Design review of an antibody Fv against an iron-only hydrogenase system regulator

The starting design was an antibody Fv, a heavy and a light variable domain, that could not be placed with confidence on its target, an iron-only hydrogenase system regulator from Bacteroidota. All structures and binding outcomes here were computed from models, and none was measured.

Target sequence, possibly one domain of the protein: MRVIGILIENRDKDAIMSVQKTLTAYGCVIRTRLGVNEEFLGRPAGLVLLELTGDEIQMDLLEKDLLKLPGIILGKMVL

Starting design: VH: EVQLQQSGAELVRPGALVKLSCKASGFTITDLYIHWVKQRPEQGLEWIGWILPDYGYTIYDPRFRGKASITADTSSNTAYLQLSSLTSEDAAVYYCATRIIPGDEPYSYWGQGTTLTVSA VL: DIQMTQSPSSLFASLGGKVTITCKASQDVKKFLAWFQHKPGKGPRLLIHYSFRLQPGIPSRFSGSGSGRDYSFSISNLEPEDIATYYCLQDLNLDTFGGGTKLEIK

The predicted pose of the binder on its target:
């Protein structure tokens, strides 16, 4: 099971929209999505947590496409 | 199926600026990553950079920063590569290439290439 | 940045034979490794992506394998139409082509 954290710095609206488009495109591997728009570590931020399931190649592609987006920080946990 | 139509051959002088185009059909450009690739004989293929046209995000290989500028016009479904301060080292064939979003096939569609000649 | 070392730079082979080309990345590219055929006067053609996935319409005599930093590409039952330059590409980060392998058939 793969869990992804996406931190969107300064709640940048263009970055938020780019993340949303990417998540919609890979919806088939997203089982759970949780969003929080608050301060994180003393900075304005959007936080999205994803529980991924299904095809591992599509999960890898989602991560690759997210990493191309400016203004985000990715964390991953494999359980 | 995506089709990419590139602008015609260019002959330019050193120090000039040129803007090459890549028009997409079959898909809206906002569903594509658009890459630009340089090909010189003996140098092989060199990745210049890419654009995500929907939001204008670009990333360049460090070797092309200050040389290349990639833009897109979503209303005309066209991406552009601008090259500045041209030298003989910029003479090459330039390709645009793309991947449909989402998808795992990088560079599955290529333009026909644009030959750039830089004359003294 | 990720460097790609492609070997060999040129090959001579016989019709009906088999050749193998390798690419080594300076770091793990997580199978985001593709193989292209490039013939003079044409744009490159994608043959294989994600290390091993053959593109639709590409003959099964083309194959790819590998993971991590080490990847291989093979052509079996060589035909005259296979005369070309072949490139690997990593597309994990800042996309990088290998130096290319020029294949000639006797």
């Amino acid at each position: 099971m793969r869990v992804i954290g996406i931190l969107i710095e300064n709640r940048d609206k263009d970055a938020i929209m780019s993340v949303q488009k990417t998540l919609t495109a890979y919806g088939c591997v997203i089982r759970t999505r949780l969003g929080v728009n608050e301060e994180f570590l003393g900075r304005p931020a959007g936080l999205v947590l994803l529980e991924l399931t299904g095809d591992e190649i599509q999960m890898d592609l989602l991560e690759k496409d997210l990493l191309k987006l400016p203004g985000i920080i990715l964390g991953k946990m494999v359980l | 199926e995506v089709q990419l139509q590139q602008s015609g051959a260019e002959l330019v002088r050193p120090g000039a600026l040129v803007k090459l185009s890549c028009k997409a059909s079959g898909f809206t450009i906002t569903d594509l990553y658009i890459h630009w690739v340089k090909q010189r004989p003996e140098q092989g293929l060199e990745w210049i950079g890419w654009i995500l046209p929907d939001y204008g995000y670009t990333i360049y290989d460090p070797r092309f920063r200050g040389k290349a500028s990639i833009t897109a016009d979503t209303s005309s479904n066209t991406a552009y590569l601008q090259l500045s301060s041209l030298t003989s080292e910029d003479a090459a064939v330039y390709y645009c290439a793309t991947r449909i979003i989402p998808g795992d096939e990088p560079y599955s569609y290529w333009g026909q290439g644009t030959t750039l000649t830089v004359s003294a | 940045d990720i460097q790609m070392t492609q070997s060999p730079s040129s090959l001579f082979a016989s019709l009906g034979g088999k050749v193998t080309i390798t690419c080594k990345a300076s770091q793990d590219v997580k199978k985001f490794l593709a193989w292209f055929q490039h013939k003079p006067g044409k744009g490159p053609r994608l043959l294989i992506h994600y290390s091993f996935r053959l593109q639709p319409g590409i003959p099964s005599r083309f194959s790819g394998s590998g993971s991590g930093r080490d990847y291989s590409f093979s052509i079996s039952n060589l035909e005259p139409e296979d005369i070309a330059t072949y490139y690997c590409l990593q597309d994990l980060n800042l996309d990088t082509f290998g130096g290319g392998t020029k294949l000639e058939i006797k």

Residues are numbered sequentially along each chain, not by an antibody convention. Each variant was built on the best design so far and compared with it.

The first variant combined heavy Y55W + Y57F in CDR-H2, and predicted binding was reduced. It enlarged one aromatic side chain and removed the hydroxyl from another. With no reliable pose before or after, contacts could not explain the result, and both tyrosines stayed.

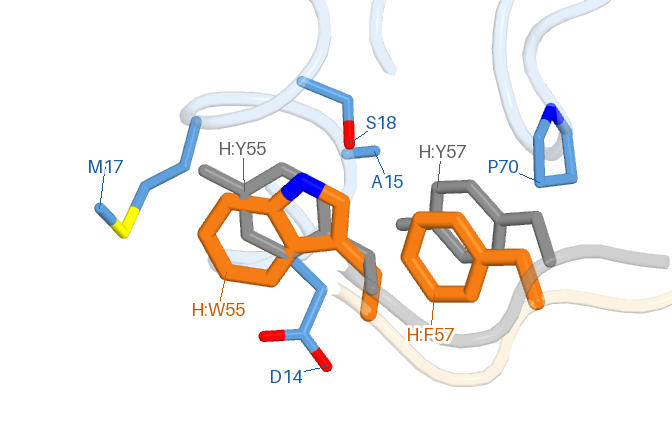
Heavy Y55W + Y57F near target D14, A15, M17, S18 and P70, with old side chains in gray, new ones in orange and target residues in blue. Only one of the repeated predictions is pictured each time, with dashes for its possible hydrogen bonds; the text goes by what most predictions agree on, which may be fewer bonds.

Heavy G103Y, in CDR-H3, improved predicted binding and was carried forward. The Fv now had an interpretable pose, although the new tyrosine only grazed target L61. So light a contact explained little. Replacing a flexible glycine may instead have restricted the loop to a more suitable shape.

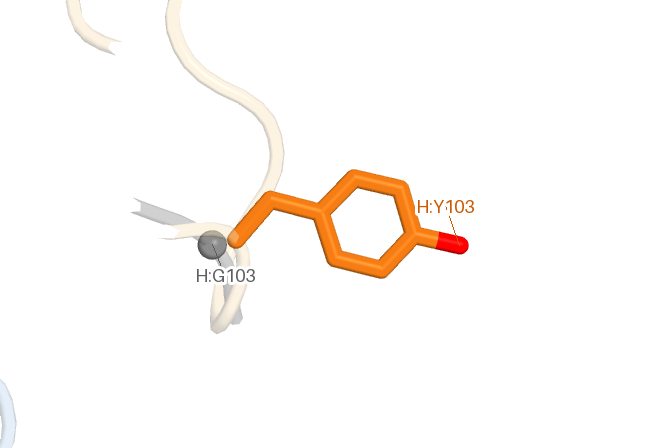
Heavy G103Y, with no target residue near enough to be drawn.

With heavy Y55F + P102G, predicted binding improved greatly, and both mutations were kept. Heavy Y55 had rested against target M17 and S18, and phenylalanine extended that contact to target K21. In CDR-H3, glycine gave up the proline's packing against target A25 and Y26 but preserved the backbone hydrogen bond to target Q58.

Elsewhere, heavy D31 gained a salt bridge to target K21, and heavy D104 gained a hydrogen bond to target Q58 while nearing the like-charged target D55. Heavy Y33 lost contact with target K68. These shifts suggested that the Fv had resettled, but this variant alone could not divide the credit between the mutations.

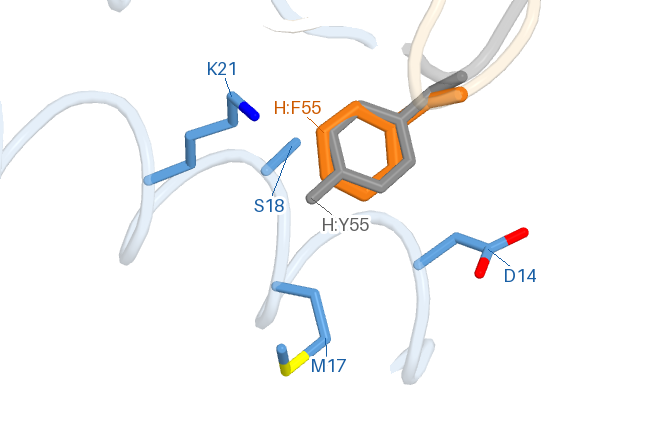
Heavy Y55F beside target D14, M17, S18 and K21.

Heavy Y57A was predicted to bind worse and was dropped. The tyrosine had hydrogen-bonded to the backbone of target D14 and lain against target S18, L69 and P70, whereas alanine reached only P70. Hydrogen bonds from heavy R99 to target Y26 and from heavy G102 to target Q58 also disappeared. A new backbone hydrogen bond from light D91 to target K68 apparently did not compensate.

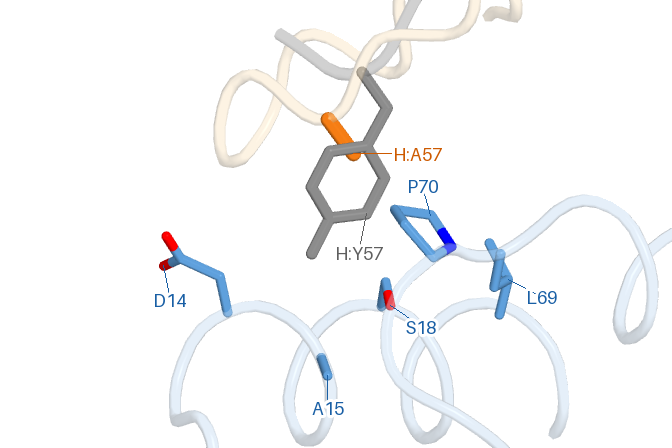
Heavy Y57A with target D14, A15, S18, L69 and P70.

In CDR-H1, heavy Y33H lowered predicted binding, so tyrosine was retained. Its ring had pressed against target D65, which histidine scarcely reached. The shorter side chain probably left this part of the interface underfilled.

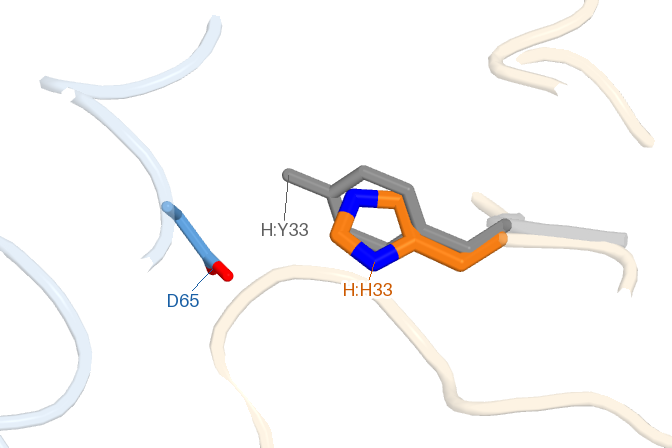
Heavy Y33H next to target D65.

Heavy L52M, in CDR-H2, was predicted to bind better and became the best design so far. Leucine had only brushed target L69, while methionine also came lightly against target S18, K21 and T22. A longer, unbranched side chain may have followed the helix surface more easily, though none of these contacts was substantial.

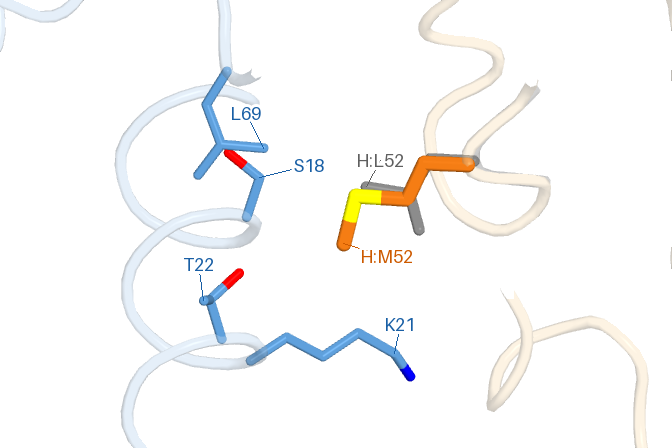
Heavy L52M among target S18, K21, T22 and L69.

Predicted binding fell with heavy F55A, which was not kept. In place of the ring's packing against target M17, S18 and K21, alanine made only glancing contact with target D14 and S18. Heavy D54 lost its packing and salt bridge with target K21, and heavy Y57 lost its hydrogen bond, although it and heavy M52 gained some packing. The ring therefore seemed to support its neighbours' polar contacts as well as covering the helix.

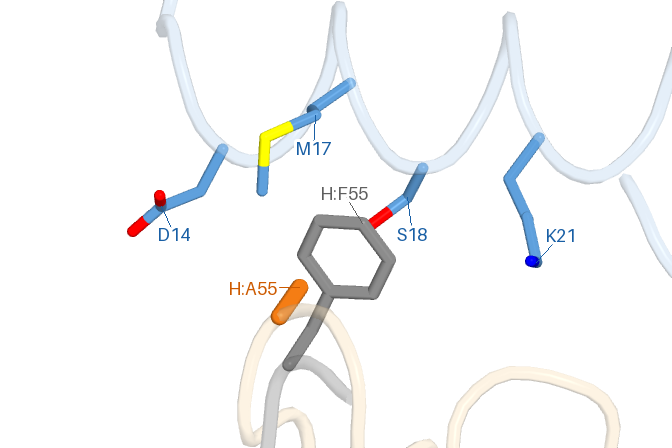
Heavy F55A with target D14, M17, S18 and K21.

The CDR-H3 pair heavy I101L + D104L left predicted binding essentially unchanged and was not adopted. Heavy L101 added target K21 to the existing contact with target A25. Heavy L104 escaped the like charge of target D55 and lay against target I57 as well as L61, but could not hydrogen-bond to target Q58. Heavy G102 also lost its bond to that glutamine, and heavy R99 approached the positive target K68. Added packing and lost polar contacts may have cancelled out.

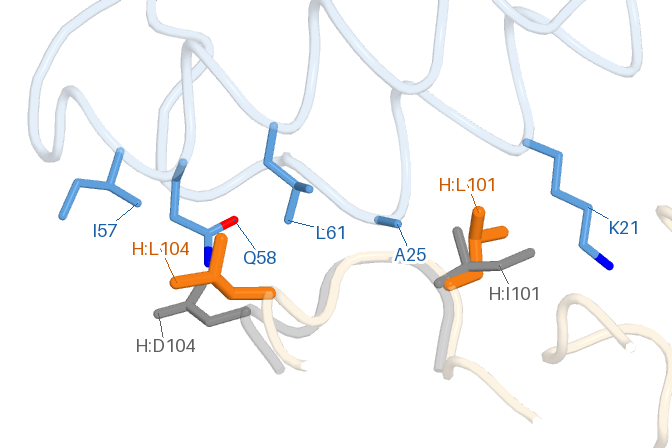
Heavy I101L + D104L near target K21, A25, I57, Q58 and L61.

Heavy F55Y restored the starting residue at that position and reduced predicted binding, so phenylalanine stayed. Tyrosine still covered target M17 and S18, but both it and heavy D54 lost packing against target K21. The hydrogen bond from heavy D104 to target Q58 went too. This reversal isolated the hydroxyl, which seemed to suit the spot less well than a plain ring. It supported a contribution from heavy Y55F to the earlier gain without settling that of heavy P102G.

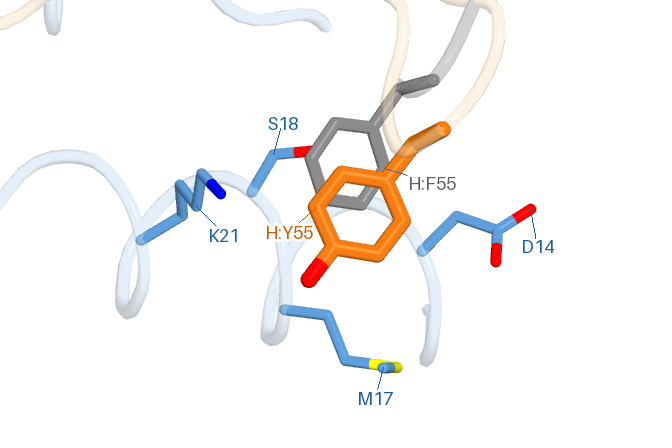
Heavy F55Y beside target D14, M17, S18 and K21.

Heavy Y57A was tried again, now alongside heavy M52, and was predicted to bind much worse. Once more, only the contact with target P70 survived at this position. Heavy M52 settled more closely against target S18 and K21, but methionine evidently could not stand in for the missing tyrosine, and the variant was discarded.

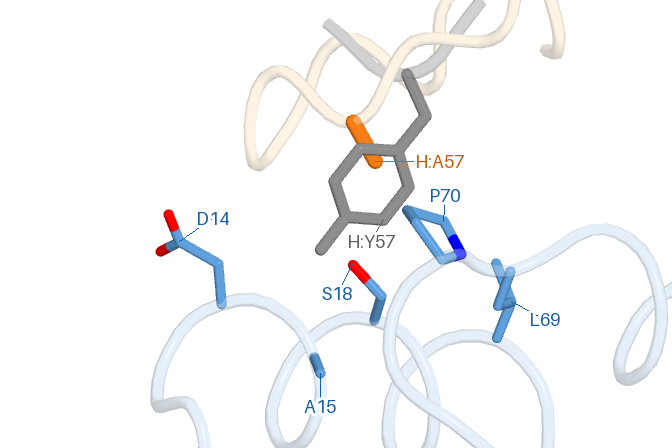
Heavy Y57A shown with target D14, A15, S18, L69 and P70.

Light Y50H, in CDR-L2, made no clear difference to predicted binding, and tyrosine remained. Histidine kept the packing against target I57 but lost the hydrogen bond to target D60, while heavy D104 lost both its bond to target Q58 and its proximity to target D55. Either these hydrogen bonds mattered little or relief of the charge repulsion offset them.

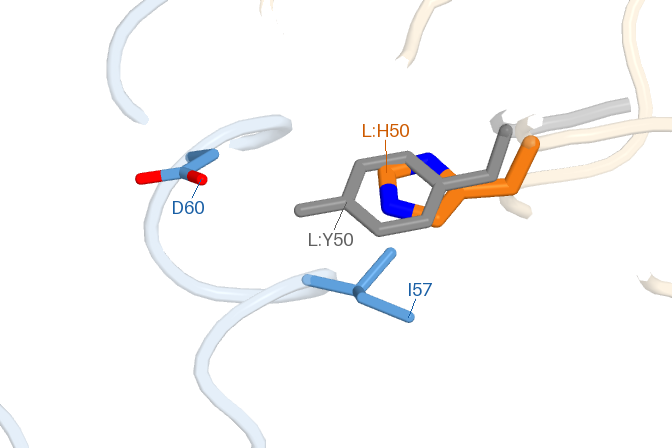
Light Y50H next to target I57 and D60.

For light F32E, in CDR-L1, predicted binding was reduced. Phenylalanine had spanned target D60, L61 and K64, whereas glutamate contacted only K64, forming a salt bridge. Heavy R99 also moved away from that lysine's like charge. The better charge pairing apparently could not repay the loss of broad ring packing, so phenylalanine was kept.

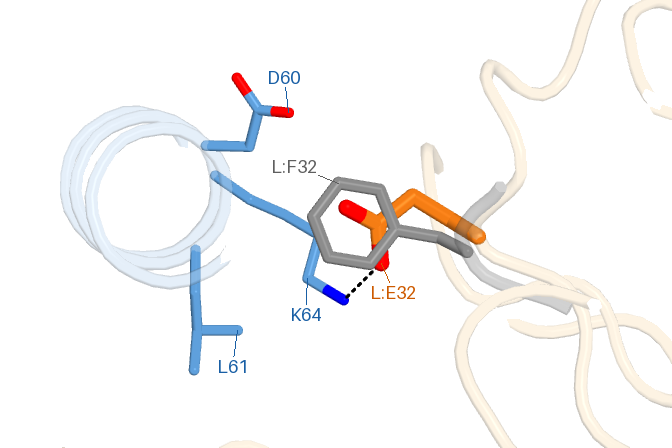
Light F32E with target D60, L61 and K64.

Predicted binding stayed about level with heavy T30Q, in CDR-H1, which was not carried forward. Both residues hydrogen-bonded to target K21 through their backbone, which probably explained why the side chain mattered little.

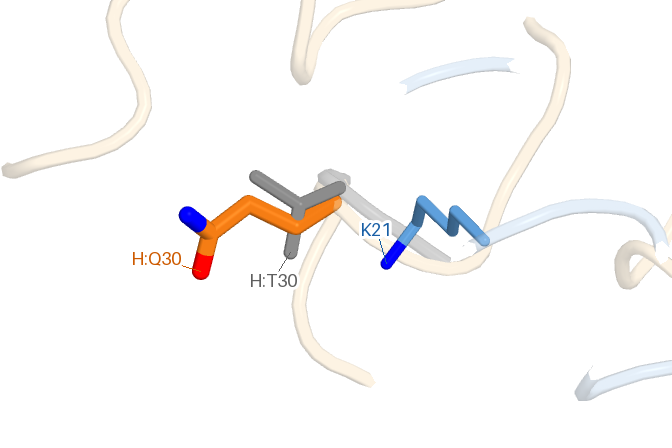
Heavy T30Q near target K21.

Heavy G102W sharply reduced predicted binding and was set aside. Tryptophan lay against target A25, but the backbone hydrogen bond to target Q58, made by both glycine and proline, was gone. So were the bond from heavy R99 to target Y26 and the packing of heavy D54 against target K21. The bulky ring probably displaced the loop.

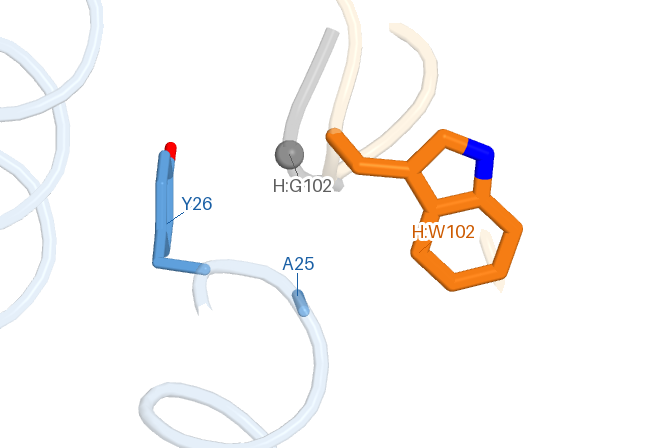
Heavy G102W beside target A25 and Y26.

Heavy Y57L + light D91L was predicted to bind far worse, and neither mutation was kept. Like alanine, heavy L57 contacted only target P70. In CDR-L3, light L91 preserved the backbone hydrogen bond to target K64 but lost the aspartate's salt bridge to it. The heavy-chain loss echoed the alanine variants, but the cost of each mutation could not be separated.

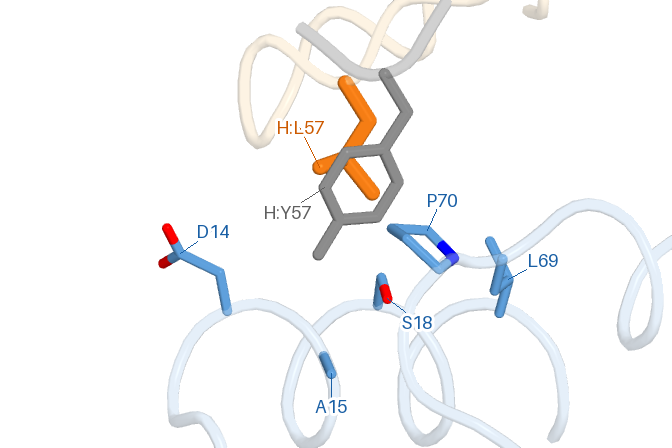
Heavy Y57L with target D14, A15, S18, L69 and P70.

The best design overall carried heavy L52M + Y55F + P102G + G103Y and an unchanged light chain. It was predicted to bind far better than the start, with a moderately confident modelled interface.

Final design: VH: EVQLQQSGAELVRPGALVKLSCKASGFTITDLYIHWVKQRPEQGLEWIGWIMPDFGYTIYDPRFRGKASITADTSSNTAYLQLSSLTSEDAAVYYCATRIIGYDEPYSYWGQGTTLTVSA VL: DIQMTQSPSSLFASLGGKVTITCKASQDVKKFLAWFQHKPGKGPRLLIHYSFRLQPGIPSRFSGSGSGRDYSFSISNLEPEDIATYYCLQDLNLDTFGGGTKLEIK

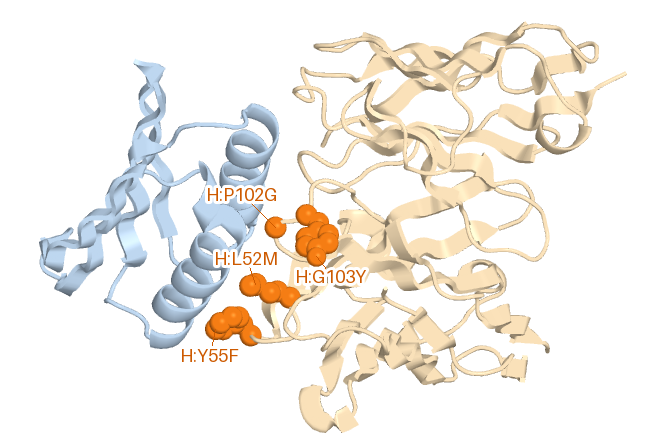
The whole final complex, with the target in pale blue, the binder in pale orange and side chains that differ from the start as orange spheres.

On this largely helical face of the target, the predictions favored aromatic coverage supported by polar contacts. They preferred phenylalanine at heavy 55 against target M17, S18 and K21, and tyrosine at heavy 57 to bridge the target D14 backbone and target L69 and P70. Tyrosine at heavy 33 suited target D65, and phenylalanine at light 32 suited target D60, L61 and K64. Methionine at heavy 52 and tyrosine at heavy 103 helped despite light contacts, while heavy 102 appeared to need a compact residue that let its backbone reach target Q58.

The final model also paired heavy D31 and D54 with target K21, light D91 with target K64, and heavy R99 with target D65, though none of these salt bridges was tested alone. Heavy 30 and light 50 tolerated the substitutions tried, as did heavy 101 and 104 together. The predictions argued against shrinking the rings at heavy 33, 55 and 57, restoring the hydroxyl at heavy 55, crowding heavy 102, or trading the ring at light 32 for a single salt bridge.